Client: This site on a Cro/C1-type HTH DNA-binding domain-containing protein from Pseudobutyrivibrio mixes greasy side chains with charged ones, many of them glutamates. How does a 93-residue minibinder cover the first kind while accommodating the second?

The target is MKRIDIINRINHYLDERGWTPYYLASKSEMVESTLYGMLDSRPEGLPRLESICKVCKGLEISECEFFEFTGDKHLVYVSDDELAWLNIYRDSPEDVAGMLAFKDSVDDKRRVSNKINN

The starting binder is MKKLKRLSILIELTVDYEGKTYDIDILFAVDNDRGKYKMVVEIYDPDDPGSIYIFNYKSAEELLKAKDEVIELAEKLGIKMPVKLLHEEEEEN

Backbone model:
């Protein structure tokens, strides 16, 4: 899922309802500049999930409705580390701890973030 | 009499790995009106574009079991993991 897909999804609802982005920001209890920044197609990063959830609240839809894409297929751009994490999850889908297996692979990450040996 | 209509729970992780900090947001969303149950994962590296992964579940029970497993694992690893109840809506009668 790309940034433009999020932008297009939000604009679909705005067009359907005849709302301005200003009105949606008010309904979402969101600073106006934050919503306009989400709708800007020039940045490459995705909006944070919490911001998307605020938009869903302002639109009075569920996140399930917002993220409704056909089937269980995903089109994503991933780093090698992210791909390794996905492969762990795909091998053990009932064990969603596969996301946290990234943390396990660095076992003492909390100890490494310790500045003992600066 | 009351039935759960919608539920949204956001869990946020910050993981330091090999000198980089990754943000991982996990959304657990229930929509009983649509019969949809989703885990939405965003992995963000501030130096690279973010990625969103969507996992569909067959029931609220299976989704919330997955949520409990994520929380249990984070506690076992000693990871601070704020759990935010973003939305809870019950059907009105």
């Amino acid at each position: 899922m790309k940034r433009i897909d999020i932008i297009n999804r939000i604009n679909h609802y705005l067009d359907e309802r005849g709302w301005t982005p200003y009105y949606l920001a008010s309904k979402s209890e969101m600073v106006e500049s934050t919503l306009y920044g989400m709708l800007d197609s020039r940045p490459e990063g995705l909006p944070r999930l919490e911001s998307i959830c605020k938009v869903c609240k302002g639109l009075e839809i569920s996140e399930c409705e917002f993220f409704e894409f056909t089937g269980d297929k995903h089109l994503v751009y991933v780093s090698d580390d992210e791909l390794a994490w996905l492969n762990i999850y795909r091998d053990s889908p009932e064990d969603v701890a596969g996301m946290l297996a990234f943390k396990d692979s660095v076992d003492d990450k909390r100890r490494v973030s310790n500045k003992i040996n600066n | 009499m009351k039935k759960l209509k919608r539920l949204s729970i956001l869990i946020e992780l910050t993981v330091d790995y090999e000198g980089k900090t990754y943000d991982i947001d996990i959304l657990f969303a229930v929509d009983n009106d649509r019969g949809k149950y989703k885990m939405v994962v965003e992995i963000y590296d501030p130096d690279d574009p973010g990625s969103i992964y969507i996992f569909n579940y067959k029931s609220a029970e299976e989704l919330l079991k997955a949520k409990d497993e994520v929380i249990e694992l984070a506690e076992k690893l000693g990871i601070k993991m704020p759990v935010k109840l973003l939305h809870e809506e019950e059907e009105e009668n």

Consultant: The structures and outcomes here all come from computational prediction, and none is measured. Initially, the binder lays its strands against target helices and loops. Binder Val40 and Ile52 meet target Phe67, while binder Asp25 and Arg34 pair with opposite charges. Each mutant builds on the baseline, meaning the best design so far. Residues are the binder's unless assigned to the target.

Client: Gain, loss or no change from A29R/D31F/A66I?

Consultant: A large predicted loss. No reliable bound arrangement emerges. Asp31, on the second strand, hydrogen-bonds to target Ser62 in the baseline, which phenylalanine's side chain cannot do, and Arg29 may crowd target Glu63 and Cys64. Helical Ala66 has no lasting contact, but no single change can be blamed.

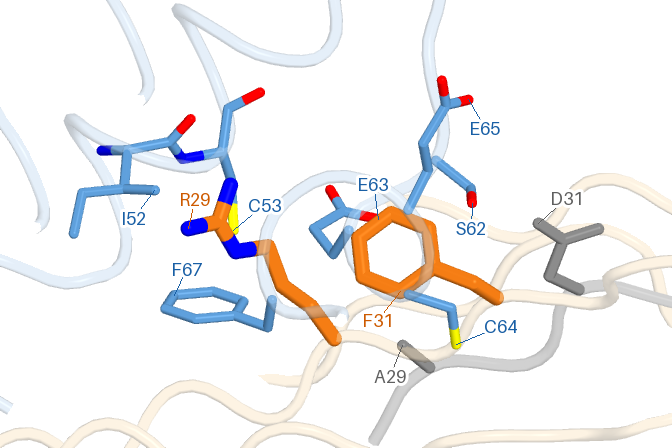
D31F and A29R, overlaid on the earlier pose near target Ser62, Glu63 and Cys64, with old side chains gray, new ones orange and target residues blue. Dashes in these pictures mark polar contacts in a single prediction; only those that persist from model to model count as bonds in the text.

Client: Does D25E/I52T make it bind better?

Consultant: No, predicted binding stays about the same. The longer Glu25 keeps the salt bridge to target Arg48 and hydrogen-bonds to the target's Leu49 backbone, but approaches negative target Glu50. In a loop, Thr52 trades isoleucine's hydrophobic packing for a backbone hydrogen bond with target Met1. These effects may cancel.

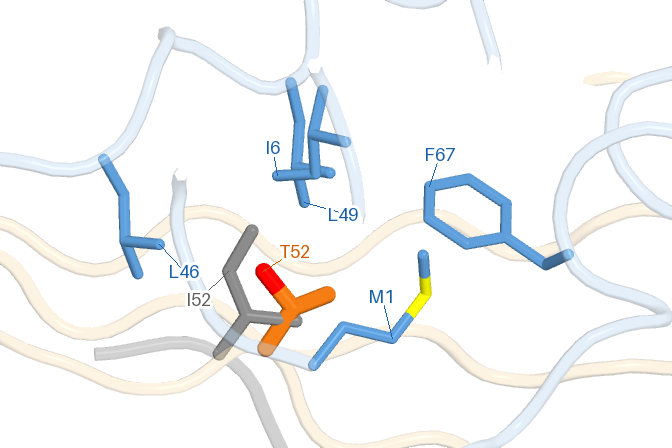
I52T beside target Met1, Leu46 and Phe67.

Client: Which way does binding move with K36L/E42N?

Consultant: Upward, in the prediction, making this the new baseline. Both changes lie on the third strand. Leu36 still touches target Cys64 and adds target Glu68, which also gains a salt bridge from Lys38. Asn42 adds packing against target Leu46, while Asp25 takes over the hydrogen bond to the target's Leu49 backbone. Removing charge beside leucines plausibly helps, though neither change is tested alone.

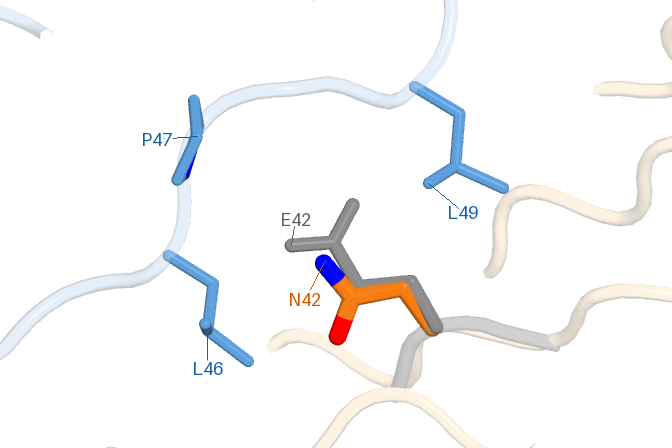
E42N near target Leu46, Pro47 and Leu49, with the old binder overlaid on the new pose.

Client: Would swapping the baseline for K38M/S51L/K84H improve our hit?

Consultant: No, it is predicted to be a lateral move. Met38 preserves lysine's third-strand packing without its salt bridge to target Glu68, which Arg34 now engages, perhaps compensating. Loop residue 51 loses its hydrogen bond to target Lys2, and fifth-strand residue 84 lets go of target Glu50.

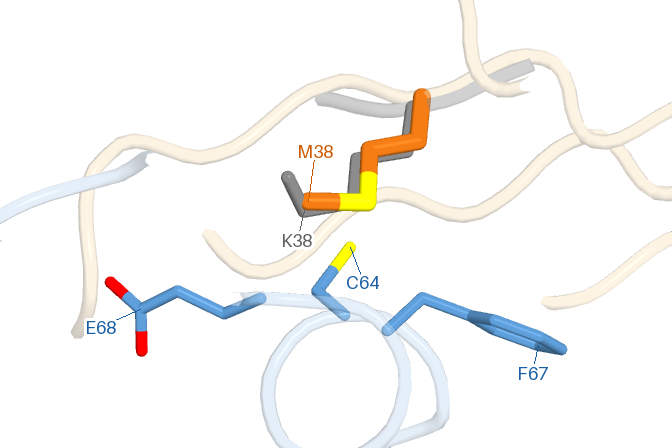
K38M beside target Cys64, Phe67 and Glu68.

Client: Is R6Y/R34K/N42V predicted to strengthen or weaken binding?

Consultant: Neither. On the first strand, Tyr6 loses arginine's hydrogen bond to the target's Ile61 backbone. Loop residue Lys34 touches target Glu65 without the former salt bridge. Val42 rests against target Leu46 and Leu49 as asparagine does, suggesting this spot needs no polar group.

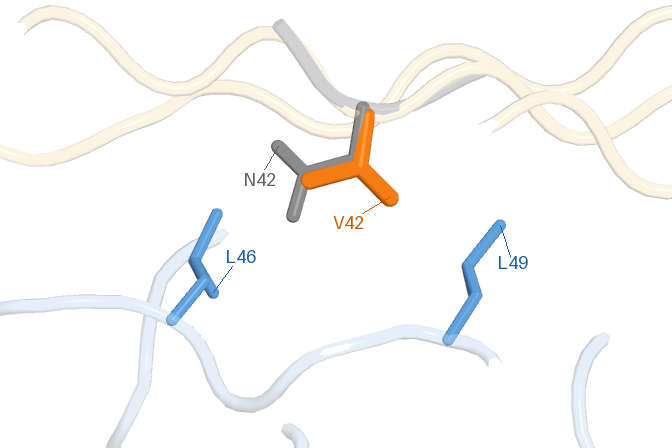
N42V near target Leu46 and Leu49, with the old binder overlaid on the new pose.

Client: Does K38R/N42L/I52K make a better binder?

Consultant: No, a worse one, as modelled. Ile52 nestles among target Ile6, Leu46, Leu49 and Phe67, whereas Lys52 reaches only target Met1. That greasy patch probably disfavors a charge. Arg38 also loses target Phe67 and Glu68, so blame may be shared, while Leu42 keeps its position's contacts.

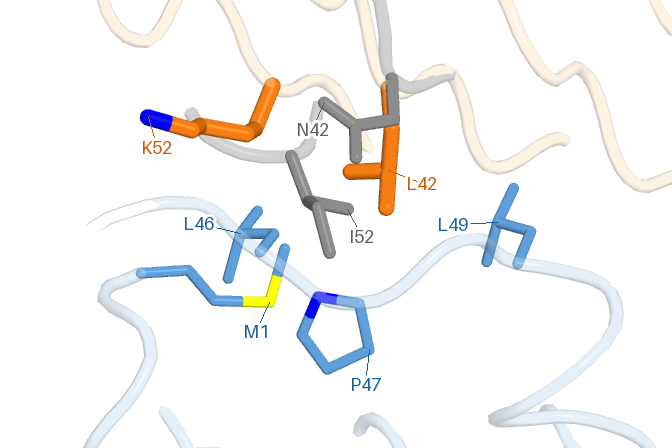
I52K and N42L near target Met1, Leu46 and Leu49, with the old binder overlaid on the new pose.

Client: Is T14I/Y37F a gain, a loss or no change?

Consultant: No predicted change. Position 14, on the first strand, stays off the target, and position 37, on the third, only grazes target Cys64 with or without its hydroxyl. The binder shifts and Asp23 pairs with target Arg48, without evident benefit.

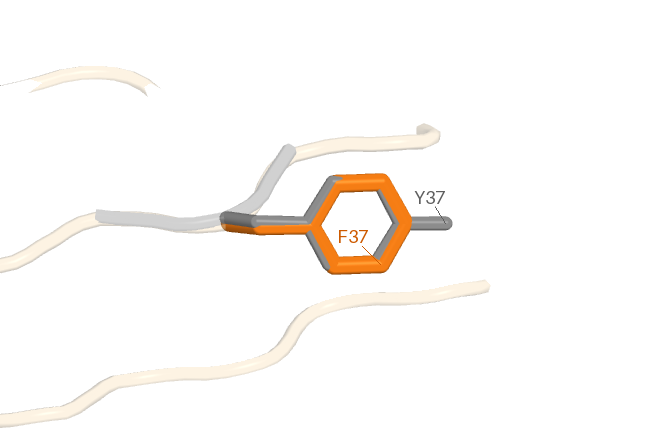
Y37F, with the old binder overlaid on the new pose and no target residue near enough to draw.

Client: Does R6Q/D25S/I54L improve binding?

Consultant: No, predicted binding is far worse. Ser25 loses both the salt bridge to target Arg48 and the hydrogen bond to the target's Leu49 backbone. Gln6 loses its bond to target Ile61, while fourth-strand Leu54 retains target Phe67. Since the earlier Tyr6 mutant tolerates losing that bond, the missing acid at 25 is the likelier cause.

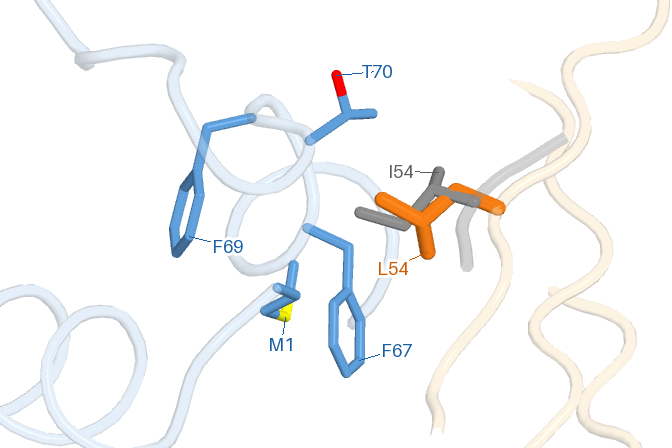
I54L beside target Met1, Phe67, Phe69 and Thr70.

Client: In which direction does A29L/Y44K/I54A take binding?

Consultant: Downward, by prediction. Third-strand Tyr44 lies along target Leu46, Pro47 and Arg48 and hydrogen-bonds to the target backbone; lysine covers less of that stretch. Ala54 appears too short to reach target Phe67. Leu29 packs more fully against target Glu63 and Cys64, apparently without making up the difference.

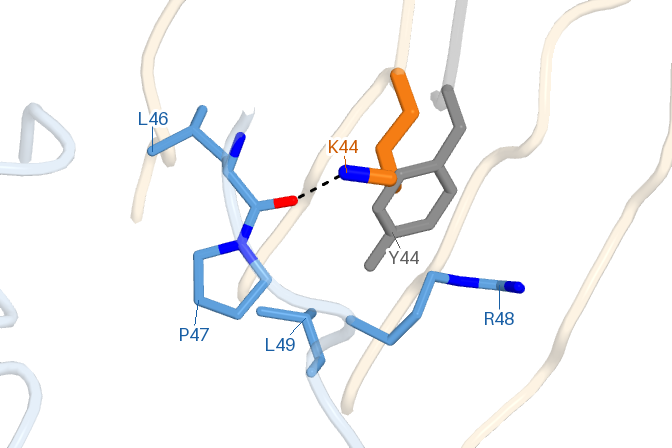
Y44K beside target Leu46, Pro47, Arg48 and Leu49.

Client: Would V30S/D31I be an improvement on the baseline?

Consultant: No, a predicted setback. Ile31 stays against target Ser62 and Cys64 but cannot accept the serine's hydrogen bond, which may explain the loss. Neighboring position 30 hardly meets the target either way, although serine there could weaken the strand itself.

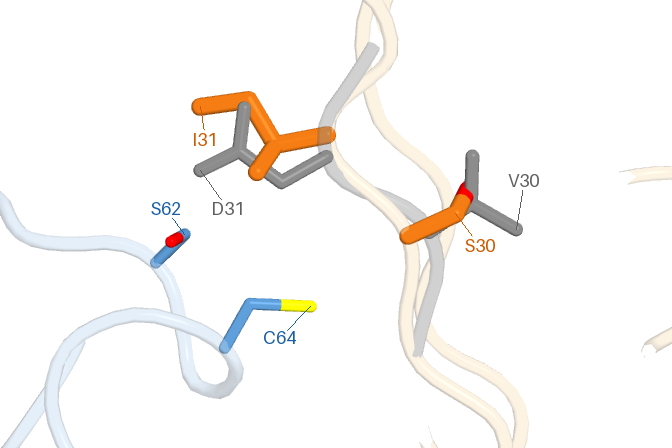
D31I and V30S near target Ser62 and Cys64.

Client: Should I expect I26T/L27Q/R34L to strengthen or weaken binding?

Consultant: It is predicted to weaken it greatly. Gln27 loses leucine's packing against target Cys53, and Leu34 cannot form a salt bridge with target Glu65. Position 26 remains marginal to the interface, but making adjacent hydrophobic residues polar may also unsettle the second strand.

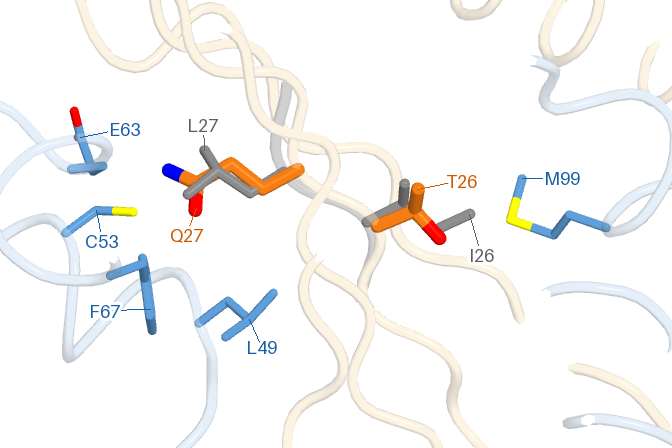
L27Q and I26T near target Leu49, Cys53, Glu63 and Met99, with the old binder overlaid on the new pose.

Client: Is the R34Y/K38R/I52M mutant a better binder?

Consultant: No, it is computed to be worse. Tyr34 gives up the salt bridge and most contact with target Glu65. Arg38 keeps its pairing with target Glu68 but leaves target Phe67, and Met52 loses target Leu49 and the backbone bond to target Met1. Several modest losses may be adding up.

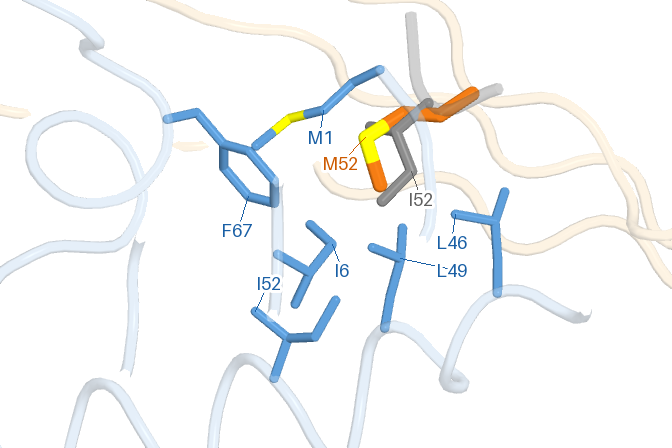
I52M among target Met1, Ile6, Leu46, Leu49 and Phe67.

Client: Gain, loss or neither from I26F/P49G/S51L?

Consultant: A large loss is predicted. The binder docks differently, with Phe26 against target Trp85. The loop contacts of Pro49 with target Glu44 and Ser51 with target Lys2 disappear. Glycine may loosen a loop that proline restrains, but the rearrangement obscures individual effects.

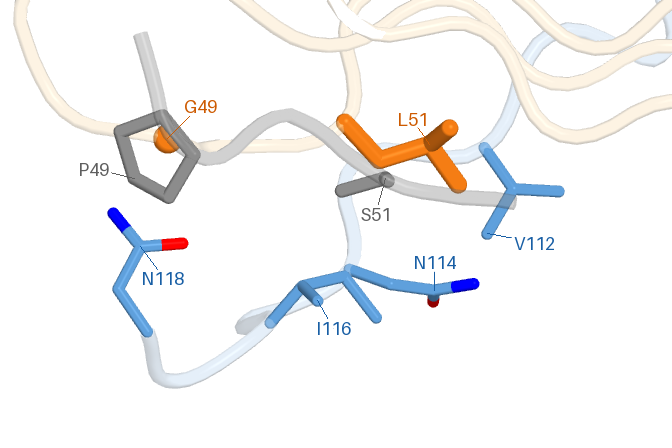
S51L and P49G with target Val112, Asn114, Ile116 and Asn118, the old binder overlaid on the new pose.

Client: Does V30M/K38F help it bind?

Consultant: No, modelled binding holds about level. Phe38 covers target Cys64, Phe67 and Glu68 as lysine does, without the salt bridge, again suggesting that this charge is dispensable. Met30, like valine, merely brushes target Cys64.

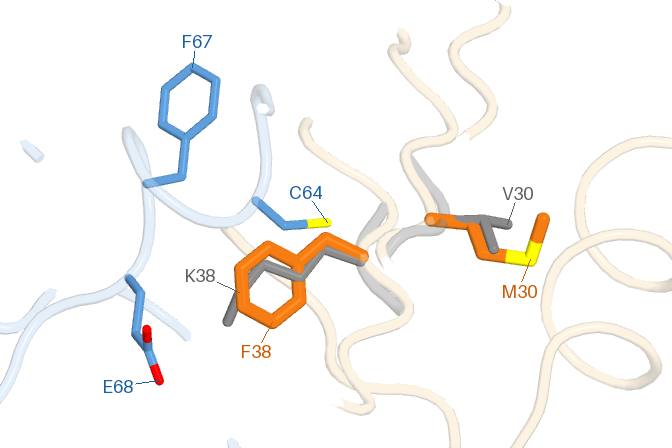
K38F and V30M near target Cys64, Phe67 and Glu68, with the old binder overlaid on the new pose.

Client: Which way does V40I/I52M move binding?

Consultant: Neither way, in the prediction. On the third strand, the slightly larger Ile40 keeps target Leu49 and Phe67. Met52 touches less than isoleucine but still offers a nonpolar chain to target Leu46 and Phe67. Its tolerance here suggests that the earlier R34Y/K38R/I52M loss involves the other changes.

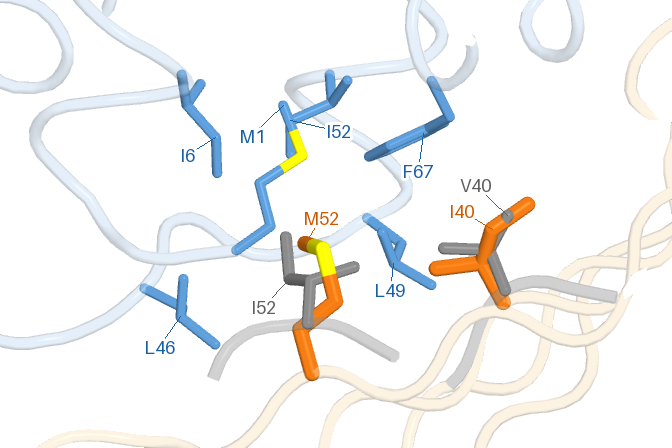
I52M and V40I among target Met1, Leu46, Leu49 and Phe67.

Client: Would replacing the baseline with T14I/G35N/Y53E improve our hit?

Consultant: Yes, a predicted improvement, and it becomes the baseline. None of these strand positions steadily touches the target before or after. The binder shifts, bringing Ile54 to target Met1 and Asp23 into a salt bridge with target Arg48. That bridge also appears in mutants that do not improve, so the contacts leave this gain unexplained.

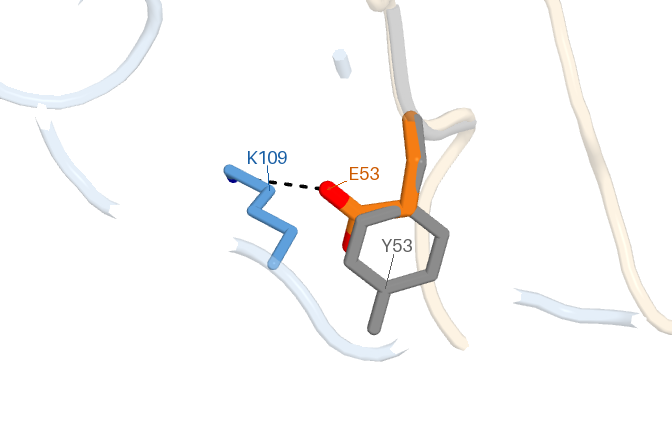
Y53E near target Lys109, with the old binder overlaid on the new pose.

Client: Does N56H/K84Y strengthen or weaken predicted binding?

Consultant: Neither; it stays about the same. His56, on the fourth strand, just skims target Phe69, where asparagine has no lasting contact. Tyr84 loses lysine's packing and salt bridge with target Glu50, a pairing that seems to contribute little.

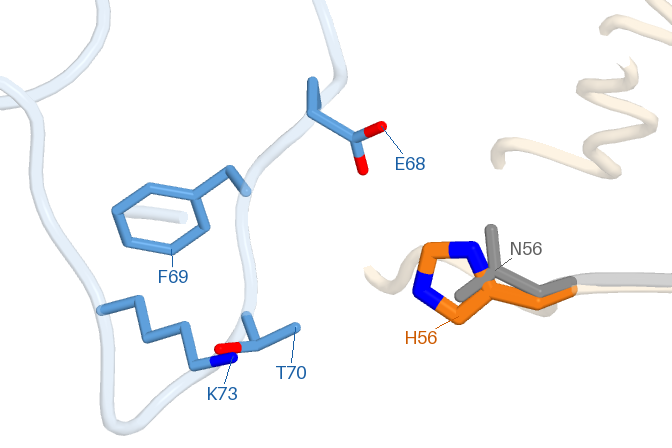
N56H near target Glu68, Phe69, Thr70 and Lys73.

Client: Does Y44I/I52W/K84H make this a better binder?

Consultant: No, a far worse one by prediction. Trp52 touches more of the hydrophobic patch but loses the backbone bond to target Met1. Ile44 drops tyrosine's hydrogen bonds and its packing against target Leu46 and Pro47. His84 leaves target Glu50, a loss tolerated earlier, so the missing tyrosine or tryptophan's bulk is more suspect.

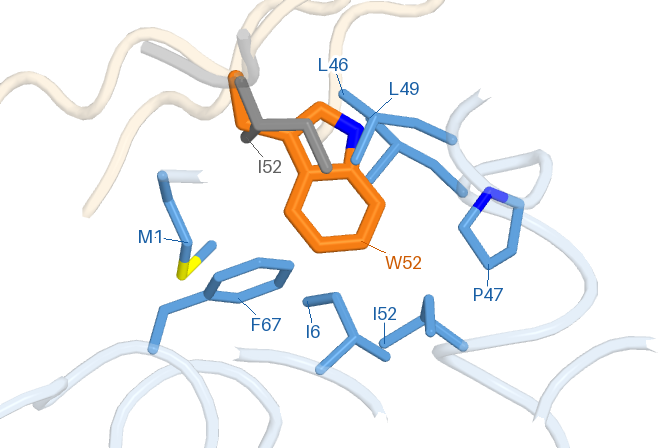
I52W among target Met1, Ile6, Leu46, Leu49 and Phe67, with the old binder overlaid on the new pose.

Client: Does K38S/F55V bring a gain, a loss or no change?

Consultant: No change is predicted. Ser38 surrenders nearly all of lysine's contacts, and fourth-strand Val55 no longer reaches target Lys109. Both positions appear to matter less than their contacts would suggest.

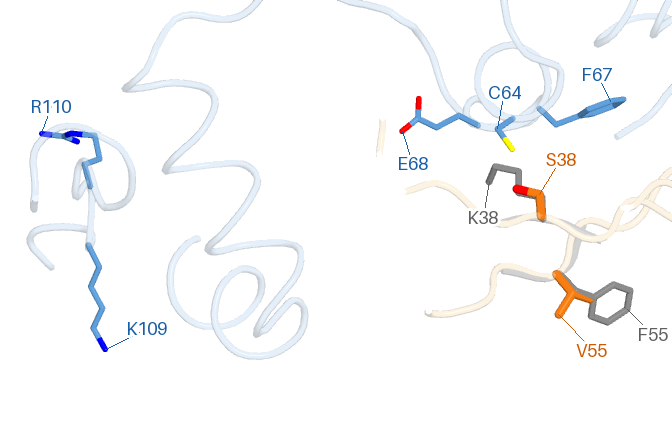
K38S and F55V with target Cys64, Phe67, Glu68 and Lys109.

Client: Which design comes out best overall?

Consultant: The one carrying K36L/E42N and T14I/G35N/Y53E. Its predicted binding is far better than the starting design's, and its interface is modelled with confidence.

Its sequence is MKKLKRLSILIELIVDYEGKTYDIDILFAVDNDRNLYKMVVNIYDPDDPGSIEIFNYKSAEELLKAKDEVIELAEKLGIKMPVKLLHEEEEEN

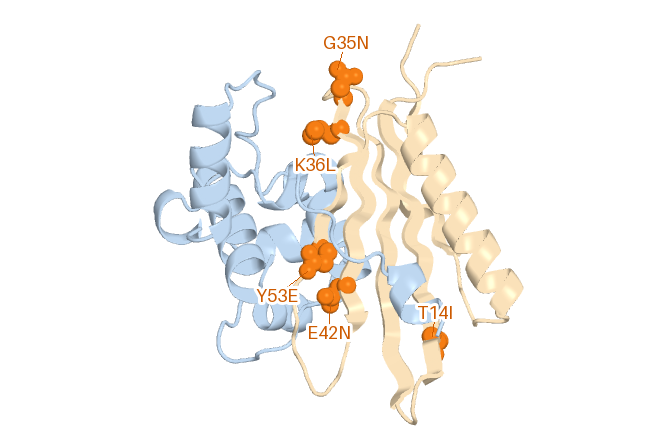
The whole final complex, with the target pale blue, the binder pale orange and side chains that differ from the start as orange spheres.

Client: So what does this target want from a binder?

Consultant: The predictions favor a hydrophobic center with well-placed polar partners around it, though grouped changes make each assignment an inference. Ile52 covers target Ile6, Leu46, Leu49 and Phe67, supported by Ile54 and by valine or isoleucine at 40. Leu27 covers target Cys53, and Tyr44 combines broad packing with hydrogen bonds to the target backbone.

Around these, they favor an acid at 25 for target Arg48, Asp31 for target Ser62, a basic residue at 34 near target Glu65, and uncharged residues at 36 and 42. Ile14, Asn35 and Glu53 are favored as a set, for unclear reasons. Positions 38, 55 and 84 are more forgiving, although both mutants containing Arg38 fare worse.

The predictions argue against lysine or tryptophan at 52, replacing Tyr44, trimming 54 to alanine, hydrophobic residues at 31, polar ones at 26 and 27, and remodelling the loop around Pro49. Extra contacts alone are a poor guide, since they also turn up in mutants predicted to bind far worse.